Student: Here are the two sequences.

The target, large ribosomal subunit protein uL10 from Dictyoglomus thermophilum: MPKPEKVQKVEELYQKMLNANALIFTEFKGLSVADLTQLRGKIRPLNAEYRVVKNTLALLAIRKIYPDKDLEKFFVGPTAITYCYGDPFGVLKALVDYAKEHELLKFKGGIIEGEVYSADEVKELAKLPPKEVLLSQVVGAISAPLSSLVWSLKWPVNKLVWTLDAIAKEKEKISINQ

The starting minibinder: SDDEMIESILRLGRRLRRAERAGASGSEIRSLQKMIQLGARYLPPDAARRFMRRFEREDREDERRQNQ

In silico complex, binder last:
Amino acid sequence: MPKPEKVQKVEELYQKMLNANALIFTEFKGLSVADLTQLRGKIRPLNAEYRVVKNTLALLAIRKIYPDKDLEKFFVGPTAITYCYGDPFGVLKALVDYAKEHELLKFKGGIIEGEVYSADEVKELAKLPPKEVLLSQVVGAISAPLSSLVWSLKWPVNKLVWTLDAIAKEKEKISINQ
Amino acid sequence: SDDEMIESILRLGRRLRRAERAGASGSEIRSLQKMIQLGARYLPPDAARRFMRRFEREDREDERRQNQ
């Protein structure tokens, strides 16, 4: 029979993972408490949270969200999860910049918008510019552009179907249905 | 800025075309495609249209160079 505190911890992890746009997995072995406190301070303003996790509990939680993803590889050895609740590119840049000064922070990979990325892919994505969000622009972020939905639905095919015509037809359908 | 994001994604597109010409593995091609798709998800409609026009134009120019 699982203990109540373990069930509660798994549920807590599950809720954080469910609410996050991205989960970035890192190894933290050798980093001091001061180092981790500094890291948490750098990413908190970016609407992100850094937490050391127990691998067995984190696996139980993440499998509820992604039951058909091969994720066990990320939970070997000491693991920390960075929960990105907003723009992932700014958080990734902050983590990569931090890792340049603290080589003991190593990337394992991540899950971003439901897709799995390797450590190398995460580092490449960190080169994308962060989106600047102002208070007046929160409305824009909340009402995310319909083009991002079209990209999500259409783009799994090869790049040859990426045309202005395909985008225009999808926006035309959305306008008609509104 | 949206223009900085467009430029960054276009650089990934140029890497994708170079990887295709070099006969890169399917996994490398899919990796570049995933990253381009993710970046494009964060473009608003006007920026997405500008990006798509430039991306398609660069594809056509690349095809013409290979055929010459």

Where do they meet?

Tutor: Binder helices 1 and 2 cover a target patch where hydrophobic Phe89, Leu125 and Leu128 lie beside acidic Glu113, Glu121 and Glu124. Helices 2 and 3 also reach the target's Trp151 and Trp155. Residues numbered up to 68 are the binder's, and all higher numbers here are the target's. Every structure and binding change comes from computation, not measurement.

Student: The first trial is Arg17Ser, Arg49Ala and Arg53Ala. Arg17 and Arg49 sit near the like charges of Lys159 and Lys171, while Arg53 touches Leu164. What happens?

Tutor: Predicted affinity decreases, so the start remains the incumbent, our best design so far. The binder shifts, and none of the replacements keeps a steady contact. Relieving repulsion may not make up for losing the Leu164 contact.

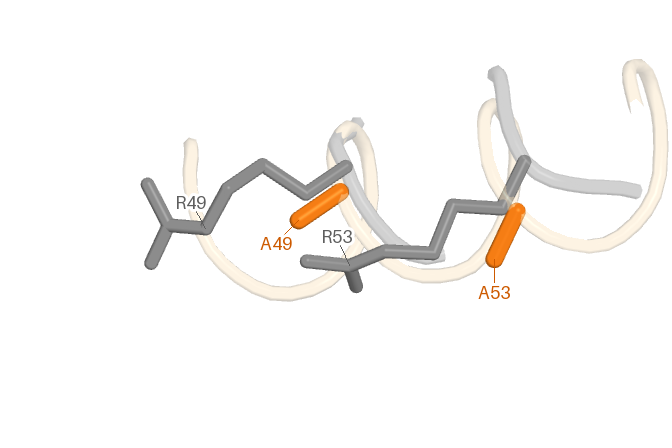
Arg49Ala and Arg53Ala, with the old binder overlaid on the new pose and old side chains gray, new ones orange; target residues, blue in other close-ups, are too distant to draw. These views use one predicted model apiece and draw its polar contacts as dashes; the text goes by what most predictions agree on, which may be fewer bonds.

Student: What about Leu12Met, Glu20Asp and Leu38Phe? Leu12 grazes Leu128, Glu20 forms a salt bridge with Lys159, and Leu38 nestles among Phe89, Ile112, Glu113 and Leu125.

Tutor: Computed binding goes down sharply, with no reliable placement of the binder. Phenylalanine may fit the leucine's pocket poorly, or the shorter aspartate may miss Lys159.

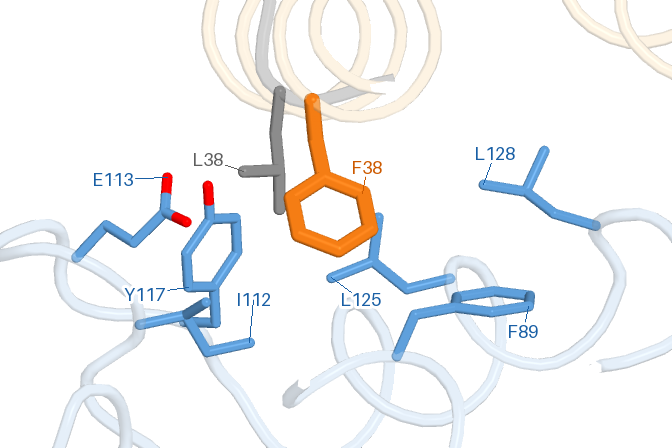
Leu38Phe with target Phe89, Ile112, Glu113 and Leu125.

Student: And Ser31His, Lys34Trp and Leu38Trp? Ser31 hydrogen-bonds to Glu121. Lys34 pairs with that glutamate, lies against Tyr117 and hydrogen-bonds to Val116's backbone. Leu38 occupies its pocket.

Tutor: This is expected to be a much weaker binder, and its pose is uncertain. Three rings along one face of helix 2 could crowd the interface, and tryptophan cannot supply lysine's charge.

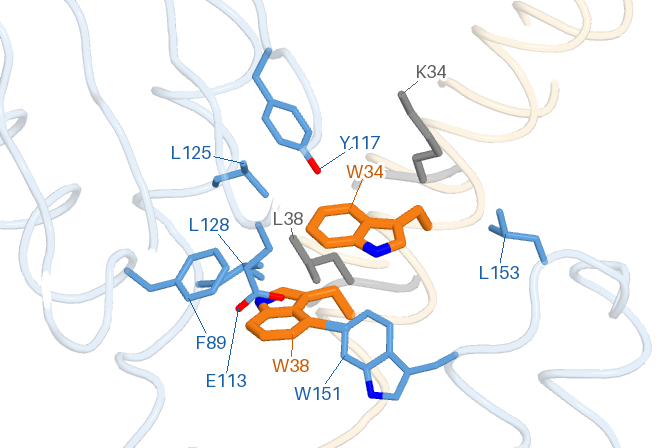
Leu38Trp and Lys34Trp with target Phe89, Glu113, Tyr117 and Leu125.

Student: Next come Leu16Val, Met35His and Gln37Met. Leu16 has no steady partner, Met35 rests against Glu124 and Leu125, and Gln37 against Trp155.

Tutor: Predicted affinity decreases greatly, leaving no trustworthy pose. Polar histidine may suit Leu125 less well than flexible methionine, and valine is a poorer helix former than leucine.

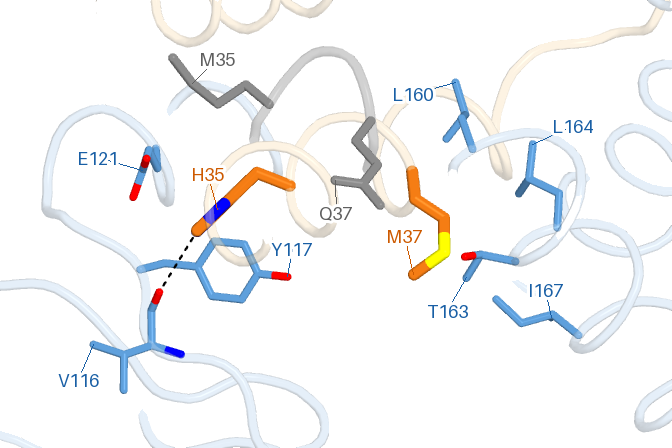
Met35His and Gln37Met with target Tyr117, Glu121, Leu160 and Leu164.

Student: How do Met5Val, Glu20Tyr and Met52Tyr fare? Met5 touches Phe89, Leu128 and Pro129, Glu20 pairs with Lys159, and Met52 lies among Trp151, Trp162, Thr163 and Ile167.

Tutor: Computed binding goes far down, and the arrangement is unresolved. Valine may lack reach, while the tyrosines remove a salt bridge and add bulk.

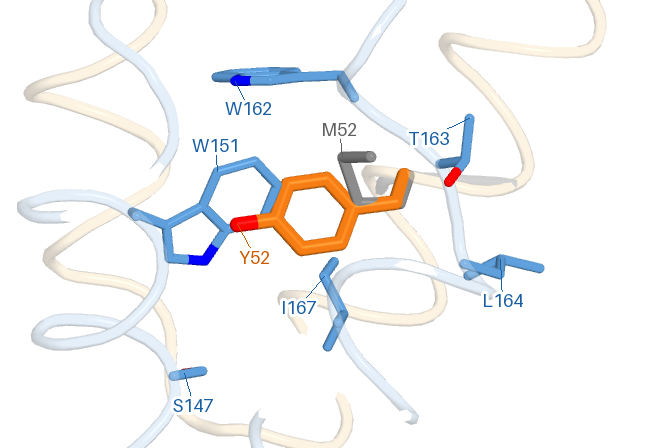
Met52Tyr, overlaid on the earlier pose, with target Trp151, Trp162, Thr163 and Ile167.

Student: Consider Met5Phe, Leu12Asn and Gln37Arg. Met5 and, faintly, Leu12 meet Leu128, while Gln37 meets Trp155.

Tutor: A weaker binder is expected. In a shifted pose, Phe5 keeps methionine's partners and adds Lys131, which also pairs with Asp2. Arg37 moves to Trp151, Asn12 has no steady partner, and Glu4 leaves Pro129. A small polar residue at 12 may be ill suited to hydrophobic Leu128.

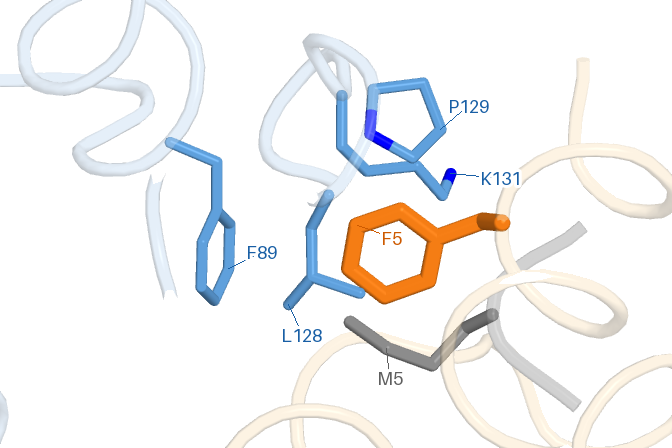
Met5Phe with target Phe89, Leu128, Pro129 and Lys131.

Student: What of Glu20Leu, Ala40Glu and Arg49Glu? Glu20 pairs with Lys159, Ala40 sits against Trp151, and Arg49 is near Lys171.

Tutor: Predicted affinity decreases steeply, and the binder cannot be placed with confidence. Any attraction to Lys171 may be outweighed by losing a salt bridge and pushing a charge against Trp151.

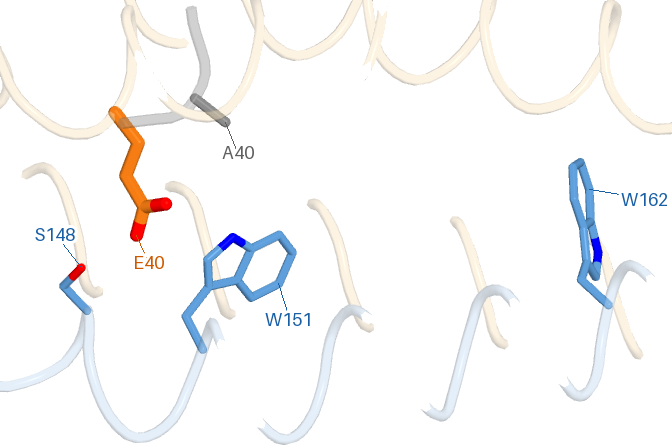
Ala40Glu with target Ser148, Trp151 and Trp162.

Student: Take Met35Ala, Ile36Asn and Asp59Thr. Met35 covers Glu124 and Leu125, Ile36 touches Trp155, and Asp59 pairs with Lys159.

Tutor: The expectation is a far weaker binder, with no dependable pose. Stripping hydrophobic surface from adjacent helix 2 positions probably costs packing, and threonine cannot keep the salt bridge.

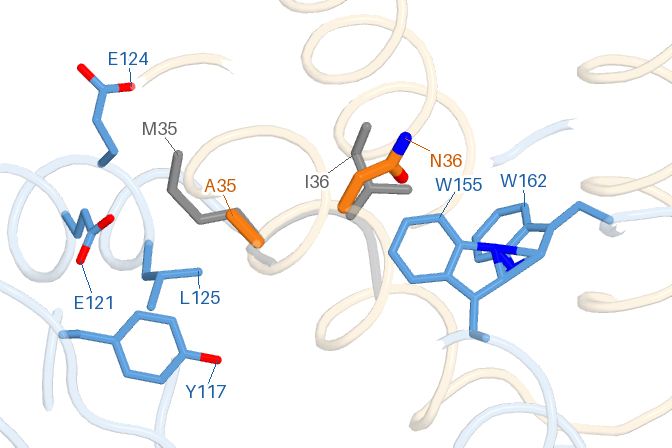
Met35Ala and Ile36Asn, overlaid on the earlier pose, with target Glu124, Leu125 and Trp155.

Student: And Met5Gln, Leu38Ile and Leu43Gln? Met5 and Leu38 both touch Phe89, and the backbone of loop residue Leu43 hydrogen-bonds to Ser147.

Tutor: Computed binding goes down heavily, and the pose is in doubt. Isoleucine branches closer to the backbone than leucine and may fit differently, though the two polar glutamines could equally be responsible.

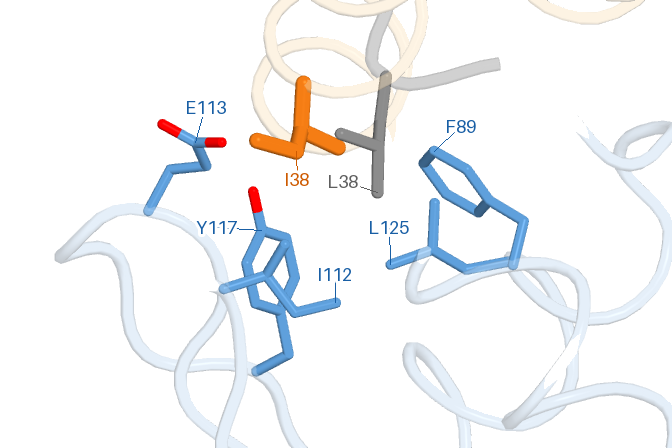
Leu38Ile with target Phe89, Ile112, Glu113 and Leu125.

Student: Now Arg17Asn, Gln37Glu and Arg49Ala. The arginines lie near Lys159 and Lys171, and Gln37 leans on Trp155.

Tutor: Predicted affinity decreases. The binder shifts, and all three replacements lack steady contacts. Removing these two like-charge pairs again brings no net gain, which suggests they are not the main limitation.

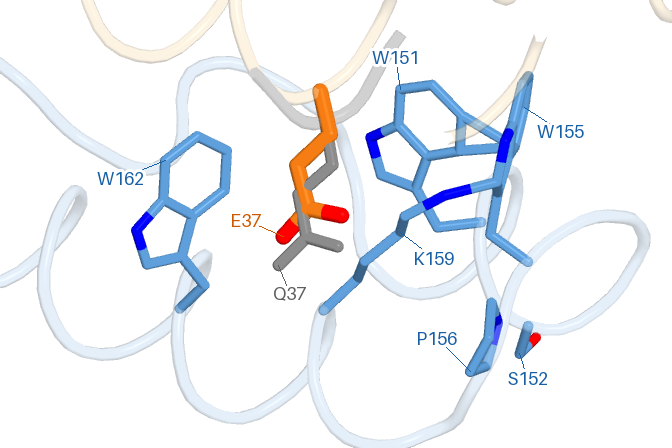
Gln37Glu with target Trp151, Trp155 and Lys159.

Student: What about Arg15Met, Lys34Arg and Asp59Asn? They form salt bridges with Glu124, Glu121 and Lys159 respectively, and Lys34 also meets Val116 and Tyr117.

Tutor: This variant is expected to be a weaker binder. In the shifted pose, Met15 touches Glu124 without a charge, and Asn59 loses Lys159. Arg34 keeps Glu121 but loses Val116 and Tyr117. The lost polar interactions probably outweigh gains elsewhere, such as Asp2 pairing with Lys131.

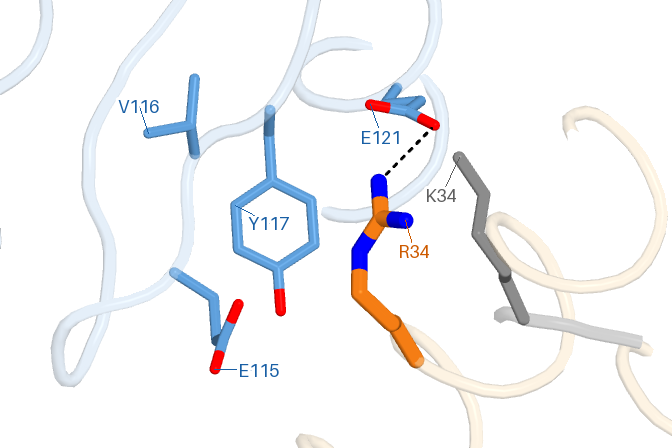
Lys34Arg with target Val116, Tyr117 and Glu121.

Student: How about Leu16Tyr, Ile36Trp and Leu43Met? Leu16 has no regular target contact, Ile36 meets Trp155, and Leu43's backbone bonds to Ser147.

Tutor: There is a large decrease in predicted affinity, and no convincing pose. The bulky rings might disturb the binder's own packing or its fit against Trp155.

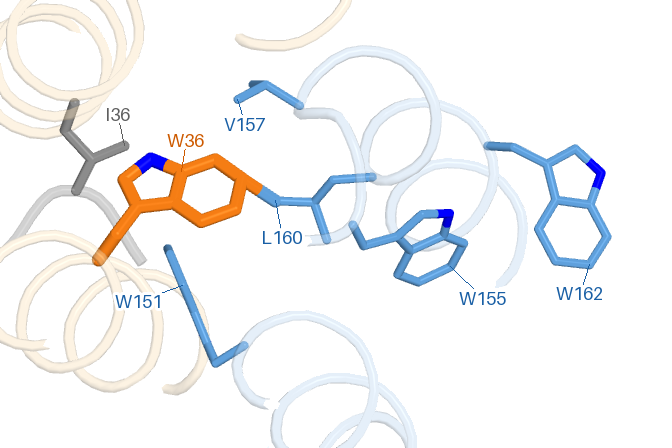
Ile36Trp with target Trp151, Trp155 and Trp162.

Student: Next are Lys34Gln, Met35Phe and Leu43Trp. Lys34 engages Val116, Tyr117 and Glu121, Met35 touches Glu124 and Leu125, and Leu43 bonds to Ser147.

Tutor: Computed binding goes down a long way, with the placement unclear. Glutamine gives up the charge facing Glu121, and rigid rings may not fit where methionine and leucine do.

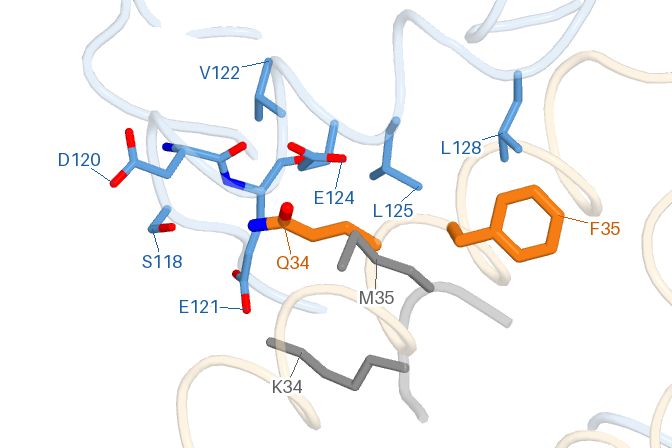
Met35Phe and Lys34Gln, overlaid on the earlier pose, with target Glu121, Glu124 and Leu125.

Student: And Ser8Gln, Leu12Trp and Glu63Ala? Ser8 brushes Leu128 and Pro129, Leu12 brushes Leu128, and Glu63 has no steady partner.

Tutor: Predicted affinity increases, and this becomes the incumbent. Gln8 lies against Lys127 and Leu128. Trp12 covers Glu124, Leu125 and Leu128 and hydrogen-bonds to Glu124, while Ala63 still has no partner. The pose shifts, bringing Leu16 to Trp155, though also Arg15 near the like charge of Lys127. Longer side chains probably fill underused space along helix 1, but no mutation is isolated.

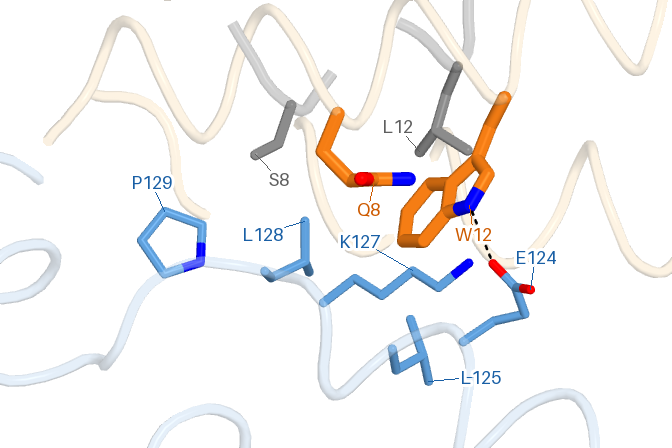
Leu12Trp and Ser8Gln with target Glu124, Leu125, Lys127 and Leu128.

Student: On that incumbent, what do Ile36Arg, Met52Thr and Phe55Ile do? Ile36 and Phe55 touch Trp155, and Met52 touches Trp151 and Thr163.

Tutor: Computed binding goes down, so the incumbent stays. All three positions lose their contacts as the binder shifts, and Leu16 leaves Trp155 too. The target's tryptophans seem to want hydrophobic cover that these charged or smaller residues fail to give.

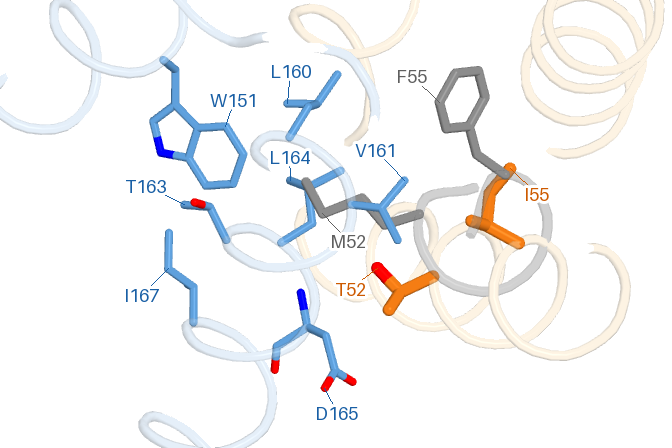
Met52Thr and Phe55Ile with target Trp151, Thr163 and Ile167.

Student: What about Met5Tyr, Leu16Phe and Arg49Lys? Met5 meets Phe89, Leu128 and Pro129, Leu16 meets Trp155, and Arg49 grazes Ile167.

Tutor: Predicted affinity is essentially unchanged, and the incumbent is kept. Despite a shift, Tyr5 retains methionine's partners and adds Lys131, Phe16 stays on Trp155, and Lys49 has no steady contact. The rings appear tolerated, without clear benefit.

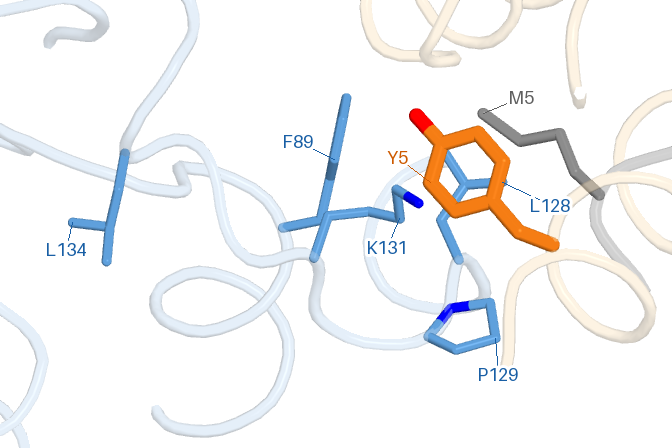
Met5Tyr with target Phe89, Leu128, Pro129 and Lys131.

Student: And Ile9Leu, Gln37Ser and Gln66His? Ile9 just reaches Leu128, and neither glutamine has a steady partner in the incumbent.

Tutor: This is expected to be a stronger binder, and it becomes the incumbent. The pose shifts, but Leu9 still only skims Leu128, Ser37 lightly brushes Trp151 and Trp155, and His66 has no steady contact. These contacts do not explain the gain.

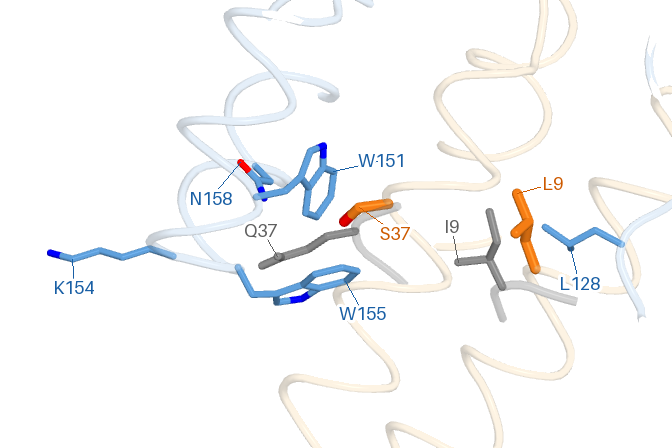
Gln37Ser and Ile9Leu with target Leu128, Trp151 and Trp155.

Student: Which design is best overall?

Tutor: That one, carrying Ser8Gln, Ile9Leu, Leu12Trp, Gln37Ser, Glu63Ala and Gln66His. Its predicted affinity is far above the start's, and its modelled interface is confident.

Its sequence: SDDEMIEQLLRWGRRLRRAERAGASGSEIRSLQKMISLGARYLPPDAARRFMRRFEREDREDARRHNQ

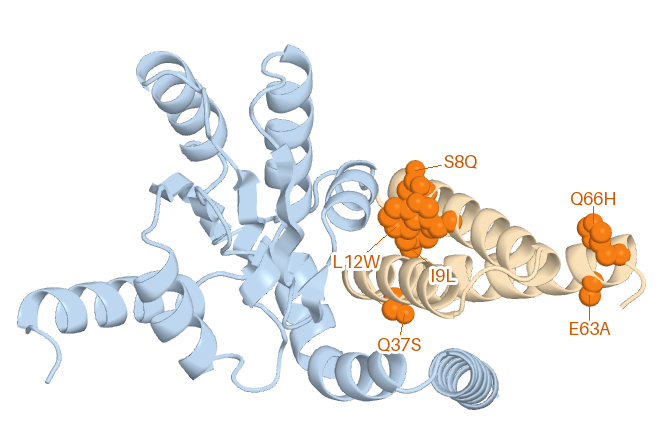
The final complex, with the target pale blue, the binder pale orange and the side chains that differ from the start as orange spheres.

Student: So what does this target want from a binder?

Tutor: The predictions favor broad hydrophobic cover of the target's Phe89, Leu125 and Leu128, supplied by binder Met5, Trp12, Met35, Leu38 and Tyr42. Long side chains suit positions 8 and 12, with tryptophan offering both a wide ring and a hydrogen bond to Glu124. Target Trp155 is covered by hydrophobic Leu16, Ile36 and Phe55, along with Gln33.

The acidic rim is met by positive charges, with Arg15 at Glu124, Lys34 at Glu121 and Arg41 at Glu113, and by hydrogen bonds from Ser31 and Tyr42. Binder Asp2 pairs with Lys131.

The predictions argue against replacing Lys34, Met35, Ile36 or Leu38, even with similar residues, and against shrinking Met52 and Phe55 or removing arginines merely to relieve repulsion. Since mutations come in groups, those cautions are inferences. They favor keeping the center of helix 2 intact and adding size where helix 1 only brushes the target.